Fitting a nanobody to an XRE family transcriptional regulator

The target was an XRE family transcriptional regulator from Comamonadaceae, possibly a single domain of the full protein.

Target sequence: MSTASLIEEAAKKAGSLRKLGLMLEIPAGNLTQMKQGKRHCNARTRARLAEIAGQDPTRAILEAFSEDLDDQDEIQKGAKQMLQAMLDAFPNRS

The starting design was a nanobody of 118 residues: QVQLQESGGGLVQPGGSLRLSCIASGRTSGIDIFGWFRQVPGKERTFVSGILTITGSTYYVNSVKGRFTISRDRAKNTVYLQMNSLKPEDTAVYYCAAISFDGGAFYWGQGTQVTVSS

Backbone model:
Amino acid sequence: MSTASLIEEAAKKAGSLRKLGLMLEIPAGNLTQMKQGKRHCNARTRARLAEIAGQDPTRAILEAFSEDLDDQDEIQKGAKQMLQAMLDAFPNRS
Amino acid sequence: QVQLQESGGGLVQPGGSLRLSCIASGRTSGIDIFGWFRQVPGKERTFVSGILTITGSTYYVNSVKGRFTISRDRAKNTVYLQMNSLKPEDTAVYYCAAISFDGGAFYWGQGTQVTVSS
């Protein structure tokens, strides 16, 4: 699930983006920038968003890490392999 | 930065057990994942097991499920890999790894040799 979709679902559950921001102690403008791809949404924030949205926070964290990696970088290639193995071990509930 | 030091490798007979330790030092509070990889000569490092620091959830490659257990002692900044029912195909250099995604940092230990042989 994309960062934008996750924030949208969490805001729906919280009642509004403003209420979500209060719950997370994050300015609503920063959440808007995260939805737009203009601000990084770190893994801890993504896990909190997933919990509010009623989704698995561990899967959300792994997906966030995978989105941030460049598979042309040799060090990041190893990290991507680890993340893919972890996602493959994760229960599939599509 | 983060330094990782493995220990606990050695020579063991098939069916035996070993426990690997990885002591983490430095700025460990930002680490998102601790993991174990292994490398057989002539091949790339491959994932064995990992633990996500935020949730404590653990992950294993299929070939070690039910035999290996990763765990973490937060007070000692130590990650363990309990290896039971060892097979000759488990022979490799085992590396501890730590990942911080906010810093884009990937840390490795020096490795510890595990040899499973009659």
């Amino acid at each position: 699930m994309s960062t934008a979709s996750l924030i949208e679902e969490a805001a729906k559950k919280a009642g509004s983006l403003r209420k979500l921001g209060l719950m997370l102690e994050i300015p609503a403008g920063n959440l808007t920038q995260m939805k737009q791809g203009k601000r990084h949404c770190n893994a801890r924030t993504r896990a909190r968003l997933a919990e509010i949205a009623g989704q698995d926070p561990t899967r959300a964290i792994l997906e966030a890490f995978s989105e941030d990696l460049d598979d042309q970088d040799e060090i990041q290639k190893g990290a991507k392999q680890m993340l893919q193995a972890m996602l493959d071990a994760f229960p599939n509930r599509s | 930065q983060v330094q990782l030091q493995e220990s606990g490798g050695g020579l063991v007979q098939p069916g035996g057990s070993l426990r690997l330790s990885c002591i983490a030092s430095g700025r460990t509070s930002g680490i998102d994942i601790f993991g174990w990889f292994r490398q057989v000569p002539g091949k790339e490092r491959t994932f064995v097991s990992g633990i996500l620091t935020i949730t404590g959830s653990t992950y294993y490659v299929n070939s070690v499920k039910g035999r290996f257990t990763i765990s973490r002692d937060r007070a000692k900044n130590t990650v363990y890999l309990q290896m039971n029912s060892l097979k000759p195909e488990d022979t490799a250099v085992y590396y501890c790894a730590a990942i911080s995604f906010d810093g884009g940092a990937f840390y490795w230990g020096q490795g510890t040799q595990v040899t499973v042989s009659s």

This design had no clearly defined position on the target, so none of its contacts could be assigned. All structures and outcomes here came from computing and comparing models of the complex, and none was measured. Numbering runs sequentially along each chain, not by an antibody scheme, and CDR1, CDR2 and CDR3 are the nanobody's variable loops. Residues belong to the binder unless marked as the target's. Each mutant was made from, and compared with, the parent sequence, meaning the best design up to that point.

1. S57T with Y59L was judged neutral for predicted binding. In the mutant's CDR2, T57 hydrogen-bonded to target T58 and rested against it, while L59 lay on target M86 and F90. These chemically reasonable pairings brought no overall advantage, and the edits were not kept.

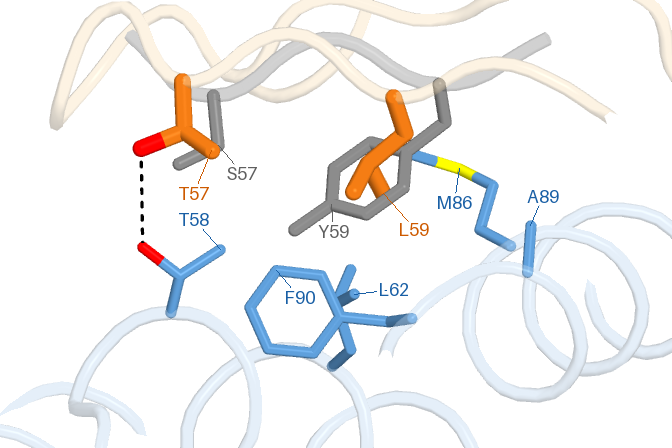
Y59L and S57T near target T58, M86 and F90, with old side chains in gray, new ones in orange and target residues in blue. Here and below, any dashes link polar atoms that lie close in one sampled model; the text follows the consensus of the predictions, so the two can differ.

2. For Y59R with I99F, the prediction was that binding held. The edits put a positive charge in CDR2 and an aromatic ring in CDR3, but the mutant could not be placed reliably on the target. The parent sequence stayed.

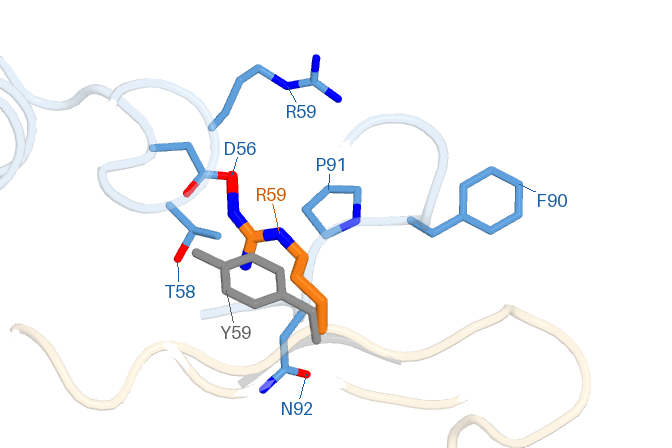
Y59R near target D56, T58 and F90, with the old binder laid onto the new pose.

3. The S29N, L52Y mutant showed neither gain nor loss in modelled binding. An amide in CDR1 and a larger, aromatic side chain in CDR2 left the docking uncertain, and neither was retained.

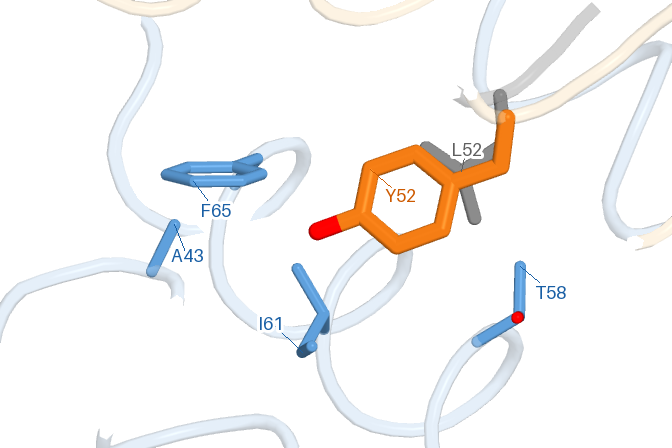
L52Y beside target A43, T58, I61 and F65.

4. With I54N and Y59F, the binder was predicted to perform like the parent sequence. CDR2 gained polarity at one position and lost a hydroxyl at another without settling into a definite orientation. Both edits were set aside.

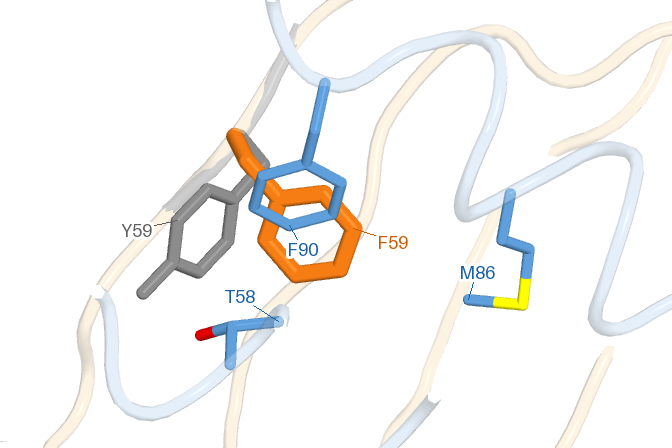
Y59F near target T58, M86 and F90, with the old binder superimposed on the new pose.

5. Computed binding by the I33G, F106W mutant trailed that of the parent sequence. Glycine removed a hydrophobic side chain from CDR1, and tryptophan enlarged a ring in CDR3. Either could have been costly, but there were no dependable contacts to show which.

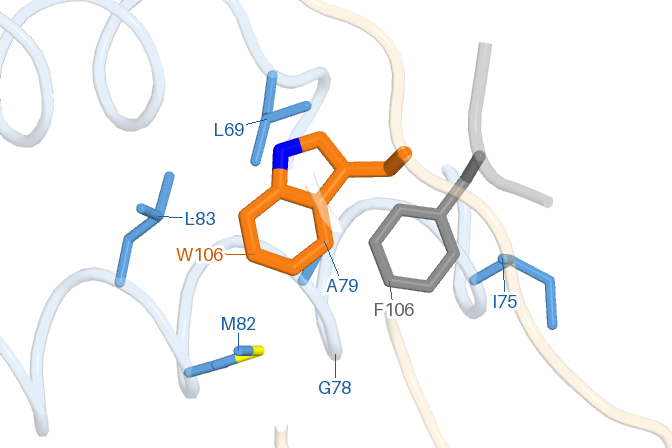
F106W among target I75, G78, A79 and M82.

6. I99A with D102N counted as neutral for predicted binding. Shortening a hydrophobic side chain and removing a negative charge, both in CDR3, left the interface unresolved. The starting design remained the parent sequence.

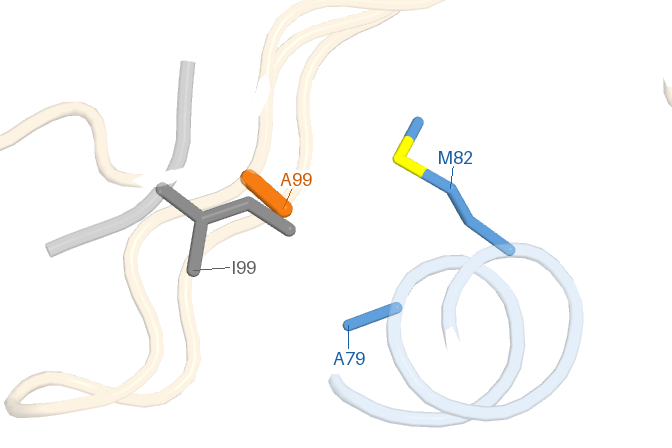
I99A beside target A79 and M82.

7. For S29T with F106R, modelled binding worsened. The CDR1 edit was conservative, whereas arginine replaced a nonpolar CDR3 ring with a charged group. That made position 106 the likelier cause on chemical grounds, though no reliable geometry backed the inference.

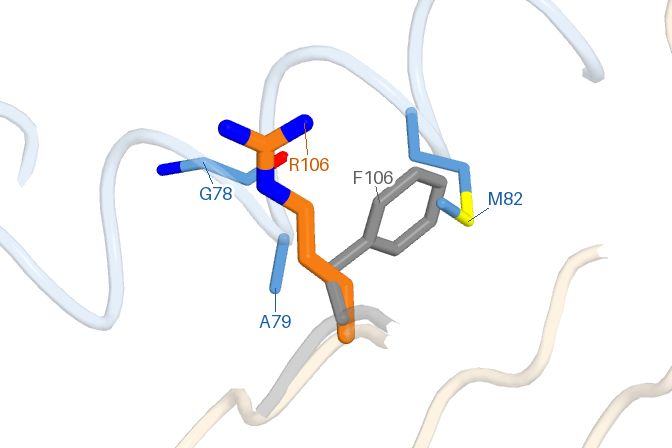
F106R near target G78, A79 and M82, with the old binder laid onto the new pose.

8. The L52H, F106I mutant was dropped as a weaker predicted binder. Its placement was again uncertain. Tryptophan, arginine and isoleucine at 106 had now each accompanied a loss, suggesting that phenylalanine's size and flat shape suited the position, although none had been tried alone.

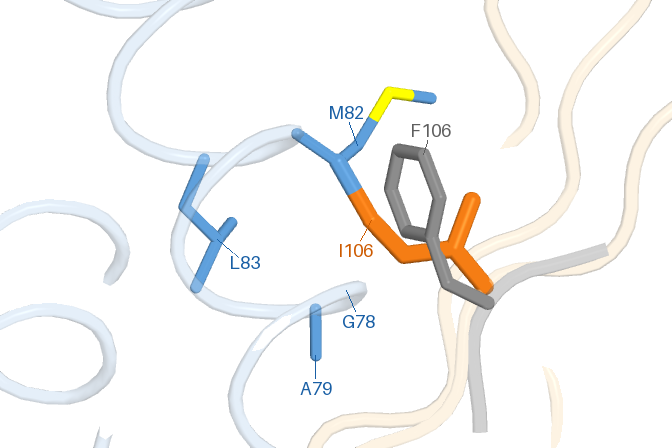
F106I near target G78, A79, M82 and L83, with the old binder superimposed on the new pose.

9. With S29E, L52F and T55L, the binder was predicted to underperform the parent sequence. CDR1 acquired a negative charge, and CDR2 became bulkier and more hydrophobic. Without a trustworthy interface, the loss could not be traced to any one edit.

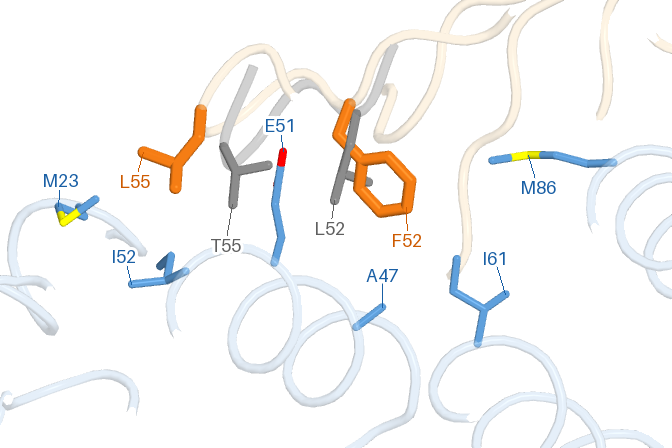
L52F and T55L near target M23, I52, I61 and M86, with the old binder laid onto the new pose.

10. Predicted binding by the F101V, D102A mutant surpassed that of the parent sequence, and both edits were carried forward. The nanobody now took a defined position, with V101 of CDR3 against target F65 and L69. A102 made no lasting contact. Compact valine may have fitted this hydrophobic patch better than phenylalanine, and losing a negative charge may have helped near an acidic stretch of the target, but the contributions were not separated.

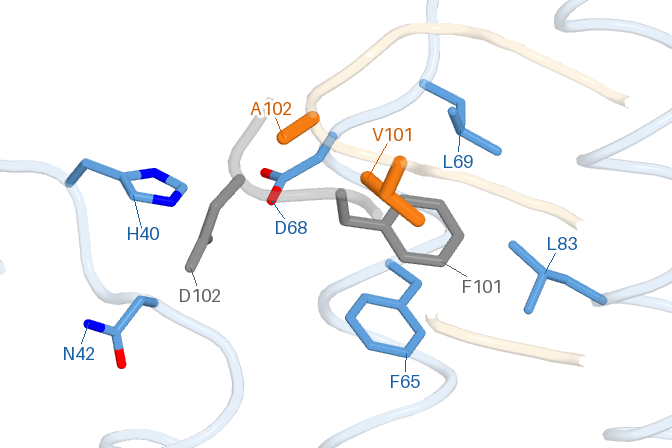
F101V and D102A near target F65, D68 and L69.

11. I33V, I99L and S100D together were judged neutral for modelled binding and were not kept. V33 retained isoleucine's contacts with target F65, M82 and M86 but lost target L83. L99 still met target A79 and M82 and added target L69 and L83. Position 100 had no steady partner before or after, and S57 stopped packing against target T58. The gains and losses may have cancelled.

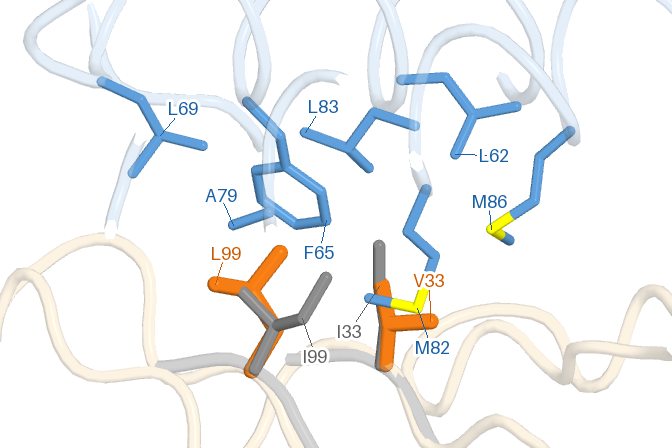
I33V and I99L among target F65, L69, A79, M82, L83 and M86.

12. For L52F with V101Y, predicted binding worsened sharply. L52 had nestled against target I61, L62 and F65, and V101 against target F65 and L69. With rings at both positions, the nanobody lost its defined placement. Crowding around target F65, which both smaller side chains had touched, was a plausible cause.

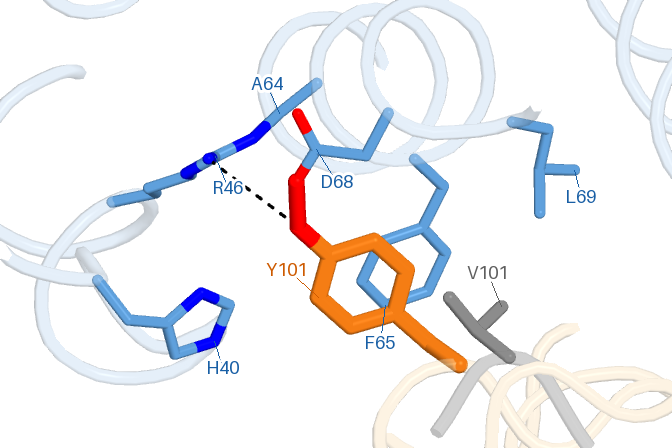
V101Y near target A64, F65, D68 and L69.

13. The I99V, V101K mutant was discarded, with far weaker computed binding. I99 had covered target A79 and M82 while V101 covered target F65 and L69, but the mutant no longer docked convincingly. Valine offered less reach at 99, and lysine brought a long, charged side chain to a nonpolar contact. Either could have undermined CDR3 packing.

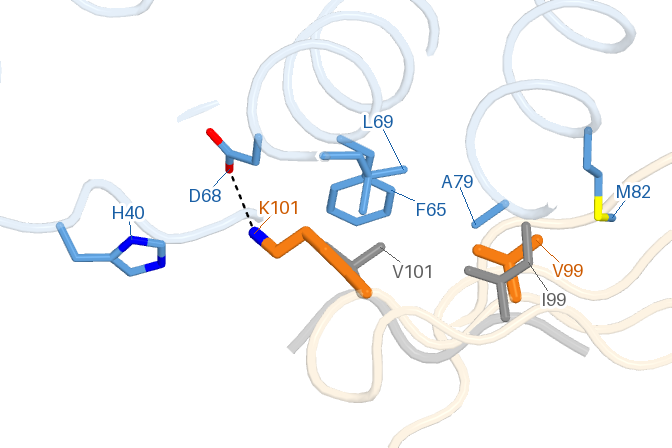
V101K and I99V near target F65, L69, A79 and M82.

14. With S57V and Y59N, the binder was predicted to fall far below the parent sequence. S57 had hydrogen-bonded to target T58, and Y59 had spread across target T58, L62, M86 and F90. Valine lacked the hydroxyl for that bond and asparagine the ring's broad surface, which may explain why the mutant had no settled orientation.

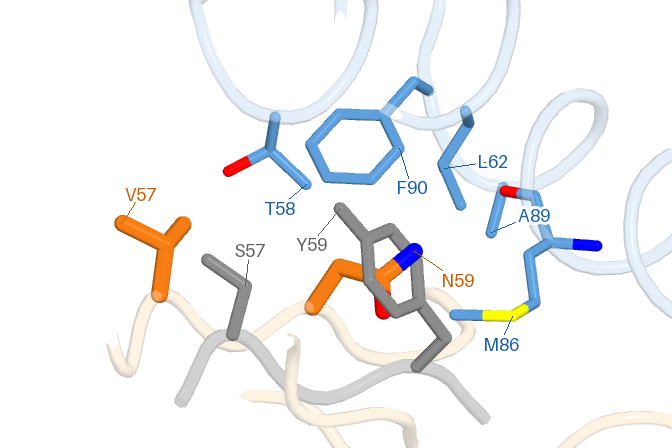
Y59N and S57V near target T58, L62, M86 and F90.

15. Modelled binding by the I33V, Y59R, I99L mutant exceeded that of the parent sequence, and all three edits were kept. R59 formed a salt bridge with target D56. It preserved tyrosine's contacts with target T58, M86 and F90 and exchanged target L62 for A89 and P91. V33 kept target F65 and M82 but gave up L83 and M86, while L99 added target L83 to A79 and M82. Elsewhere, framework F37 and R45 engaged target Q81, by packing and a backbone hydrogen bond respectively, and L52 reached target M86. Arginine, with a chain that packs and a tip that pairs with acids, was a plausible source of the gain. It was not isolated, however: I33V and I99L had been neutral alongside S100D, as had Y59R alongside I99F in the starting design.

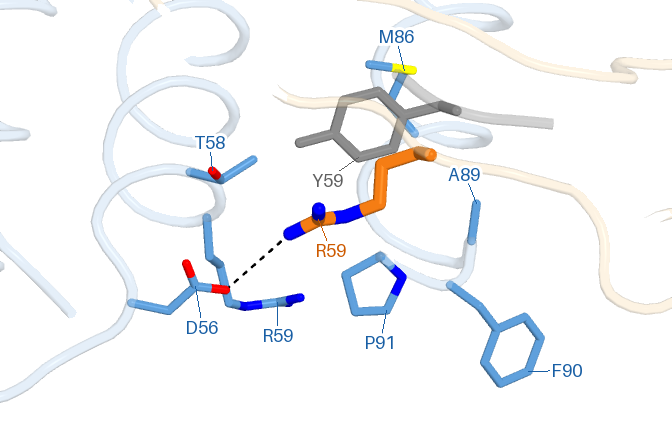
Y59R among target D56, T58, M86, A89, F90 and P91.

16. D32I, V101Y and G103H together amounted to a large loss in predicted binding. D32 had leaned on target F65, V101 had met target F65, D68 and L69, and G103 had only grazed target Q72. The mutant could not be positioned with confidence. Tyrosine at 101 again accompanied a steep decline, consistent with limited room there, although the other edits might also have distorted their loops.

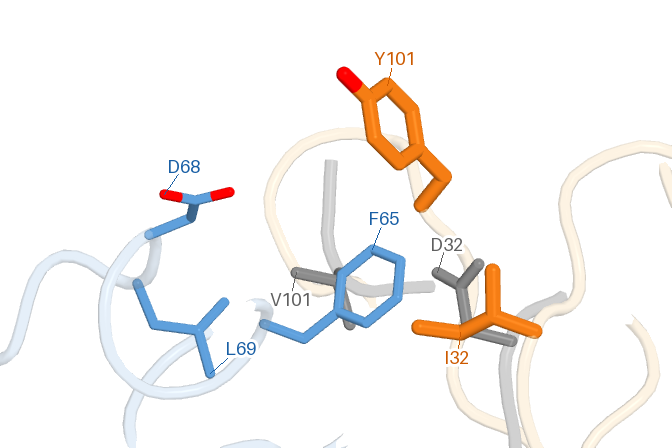
V101Y and D32I beside target F65, D68 and L69.

17. For G35N with A98S, computed binding declined. Both original residues had only brushed target M82. N35 now pressed against it, S98 had no steady partner, and R59 gained a hydrogen bond to the backbone of target A89. However, V33 lost target M82, and both F37 and R45 lost target Q81. A polar side chain in place of glycine appeared to displace more useful contacts around the methionine.

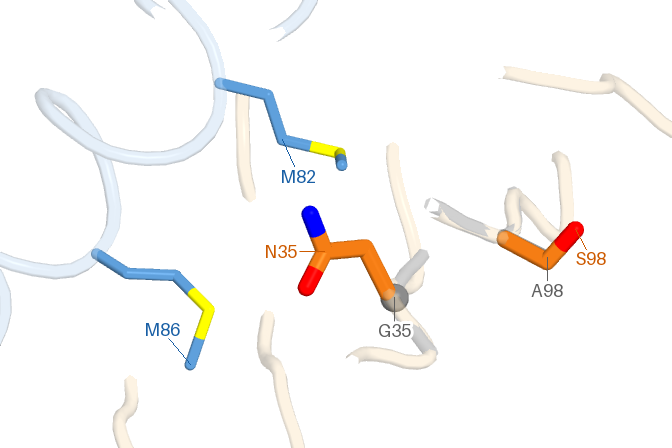
G35N and A98S beside target M82 and M86.

18. The G50V, S57R mutant was rejected for poorer predicted binding. V50 packed against target M86, which glycine had scarcely reached. R57 traded serine's hydrogen bond to target T58 for a salt bridge with target E51, while lying along target P57 and T58. The nanobody shifted, bringing F37, F47 and L52 onto target M86, F90 and L62 respectively, but separating V33 from target M82, and F37 and R45 from target Q81. The new contacts apparently did not repay these losses, the same ones seen in the preceding mutant.

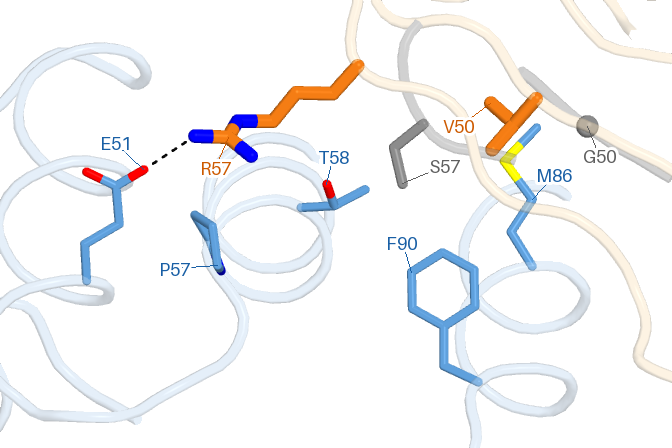
S57R and G50V near target E51, P57, T58 and M86.

19. With I54L and T58M, the binder was predicted to outperform the parent sequence, and both CDR2 edits were adopted. L54 lay against target R44 and I61, as isoleucine had. M58, like the threonine before it, only skimmed target F90 and P91. The unchanged contacts did not explain the improvement.

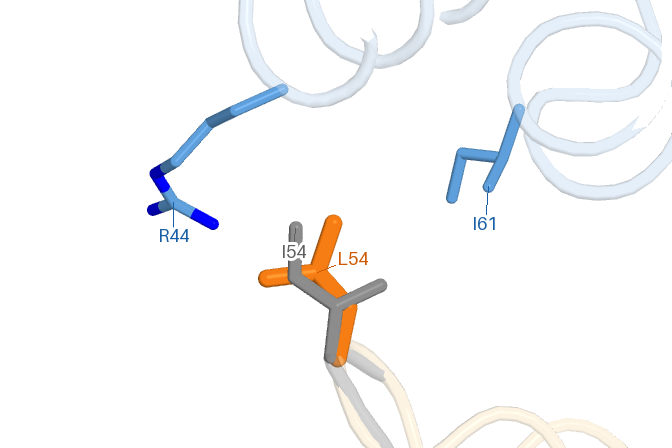
I54L beside target R44 and I61.

This last mutant was the best design overall, carrying I33V, I54L, T58M, Y59R, I99L, F101V and D102A. Its predicted binding was far better than that of the starting design, although the interface was modelled with only moderate confidence.

Final sequence: QVQLQESGGGLVQPGGSLRLSCIASGRTSGIDVFGWFRQVPGKERTFVSGILTLTGSMRYVNSVKGRFTISRDRAKNTVYLQMNSLKPEDTAVYYCAALSVAGGAFYWGQGTQVTVSS

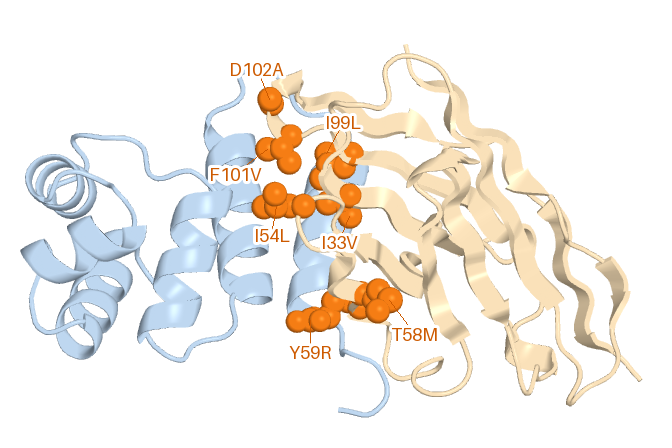
The whole final complex, with the target in pale blue, the binder in pale orange and side chains that differ from the start as orange spheres.

The predictions favored a binder that covered the target's hydrophobic helical surface with modestly sized aliphatic side chains. V101 met target F65 and L69, L99 met target A79, M82 and L83, and V33 spanned target F65, M82 and M86, with D32 also resting on target F65. L52 and L54 shared target I61. Phenylalanine appeared best suited to position 106, where it lay over target G78, A79 and M82 and made a backbone hydrogen bond to target Q76.

Beside this surface, the models favored a small hydroxyl side chain at 57 for hydrogen bonding to target T58, and a long, positive one at 59 to pair with target D56 while packing toward target F90. The framework also carried part of the interface. F37 and F47 covered target Q81, M82, A85 and M86 between them, R45 made a backbone hydrogen bond to target Q81, and Y60, N62, K65 and G66 held the target loop at F90 and N92.

The predictions argued against large or charged residues at 101, phenylalanine at 52, replacing F106, and removing the hydroxyl at 57 while shortening 59. They also disfavored filling the space at G35 or G50, where new contacts came with the loss of established ones at target Q81 and M82. Because every mutant combined edits, these preferences at single positions remained inferences.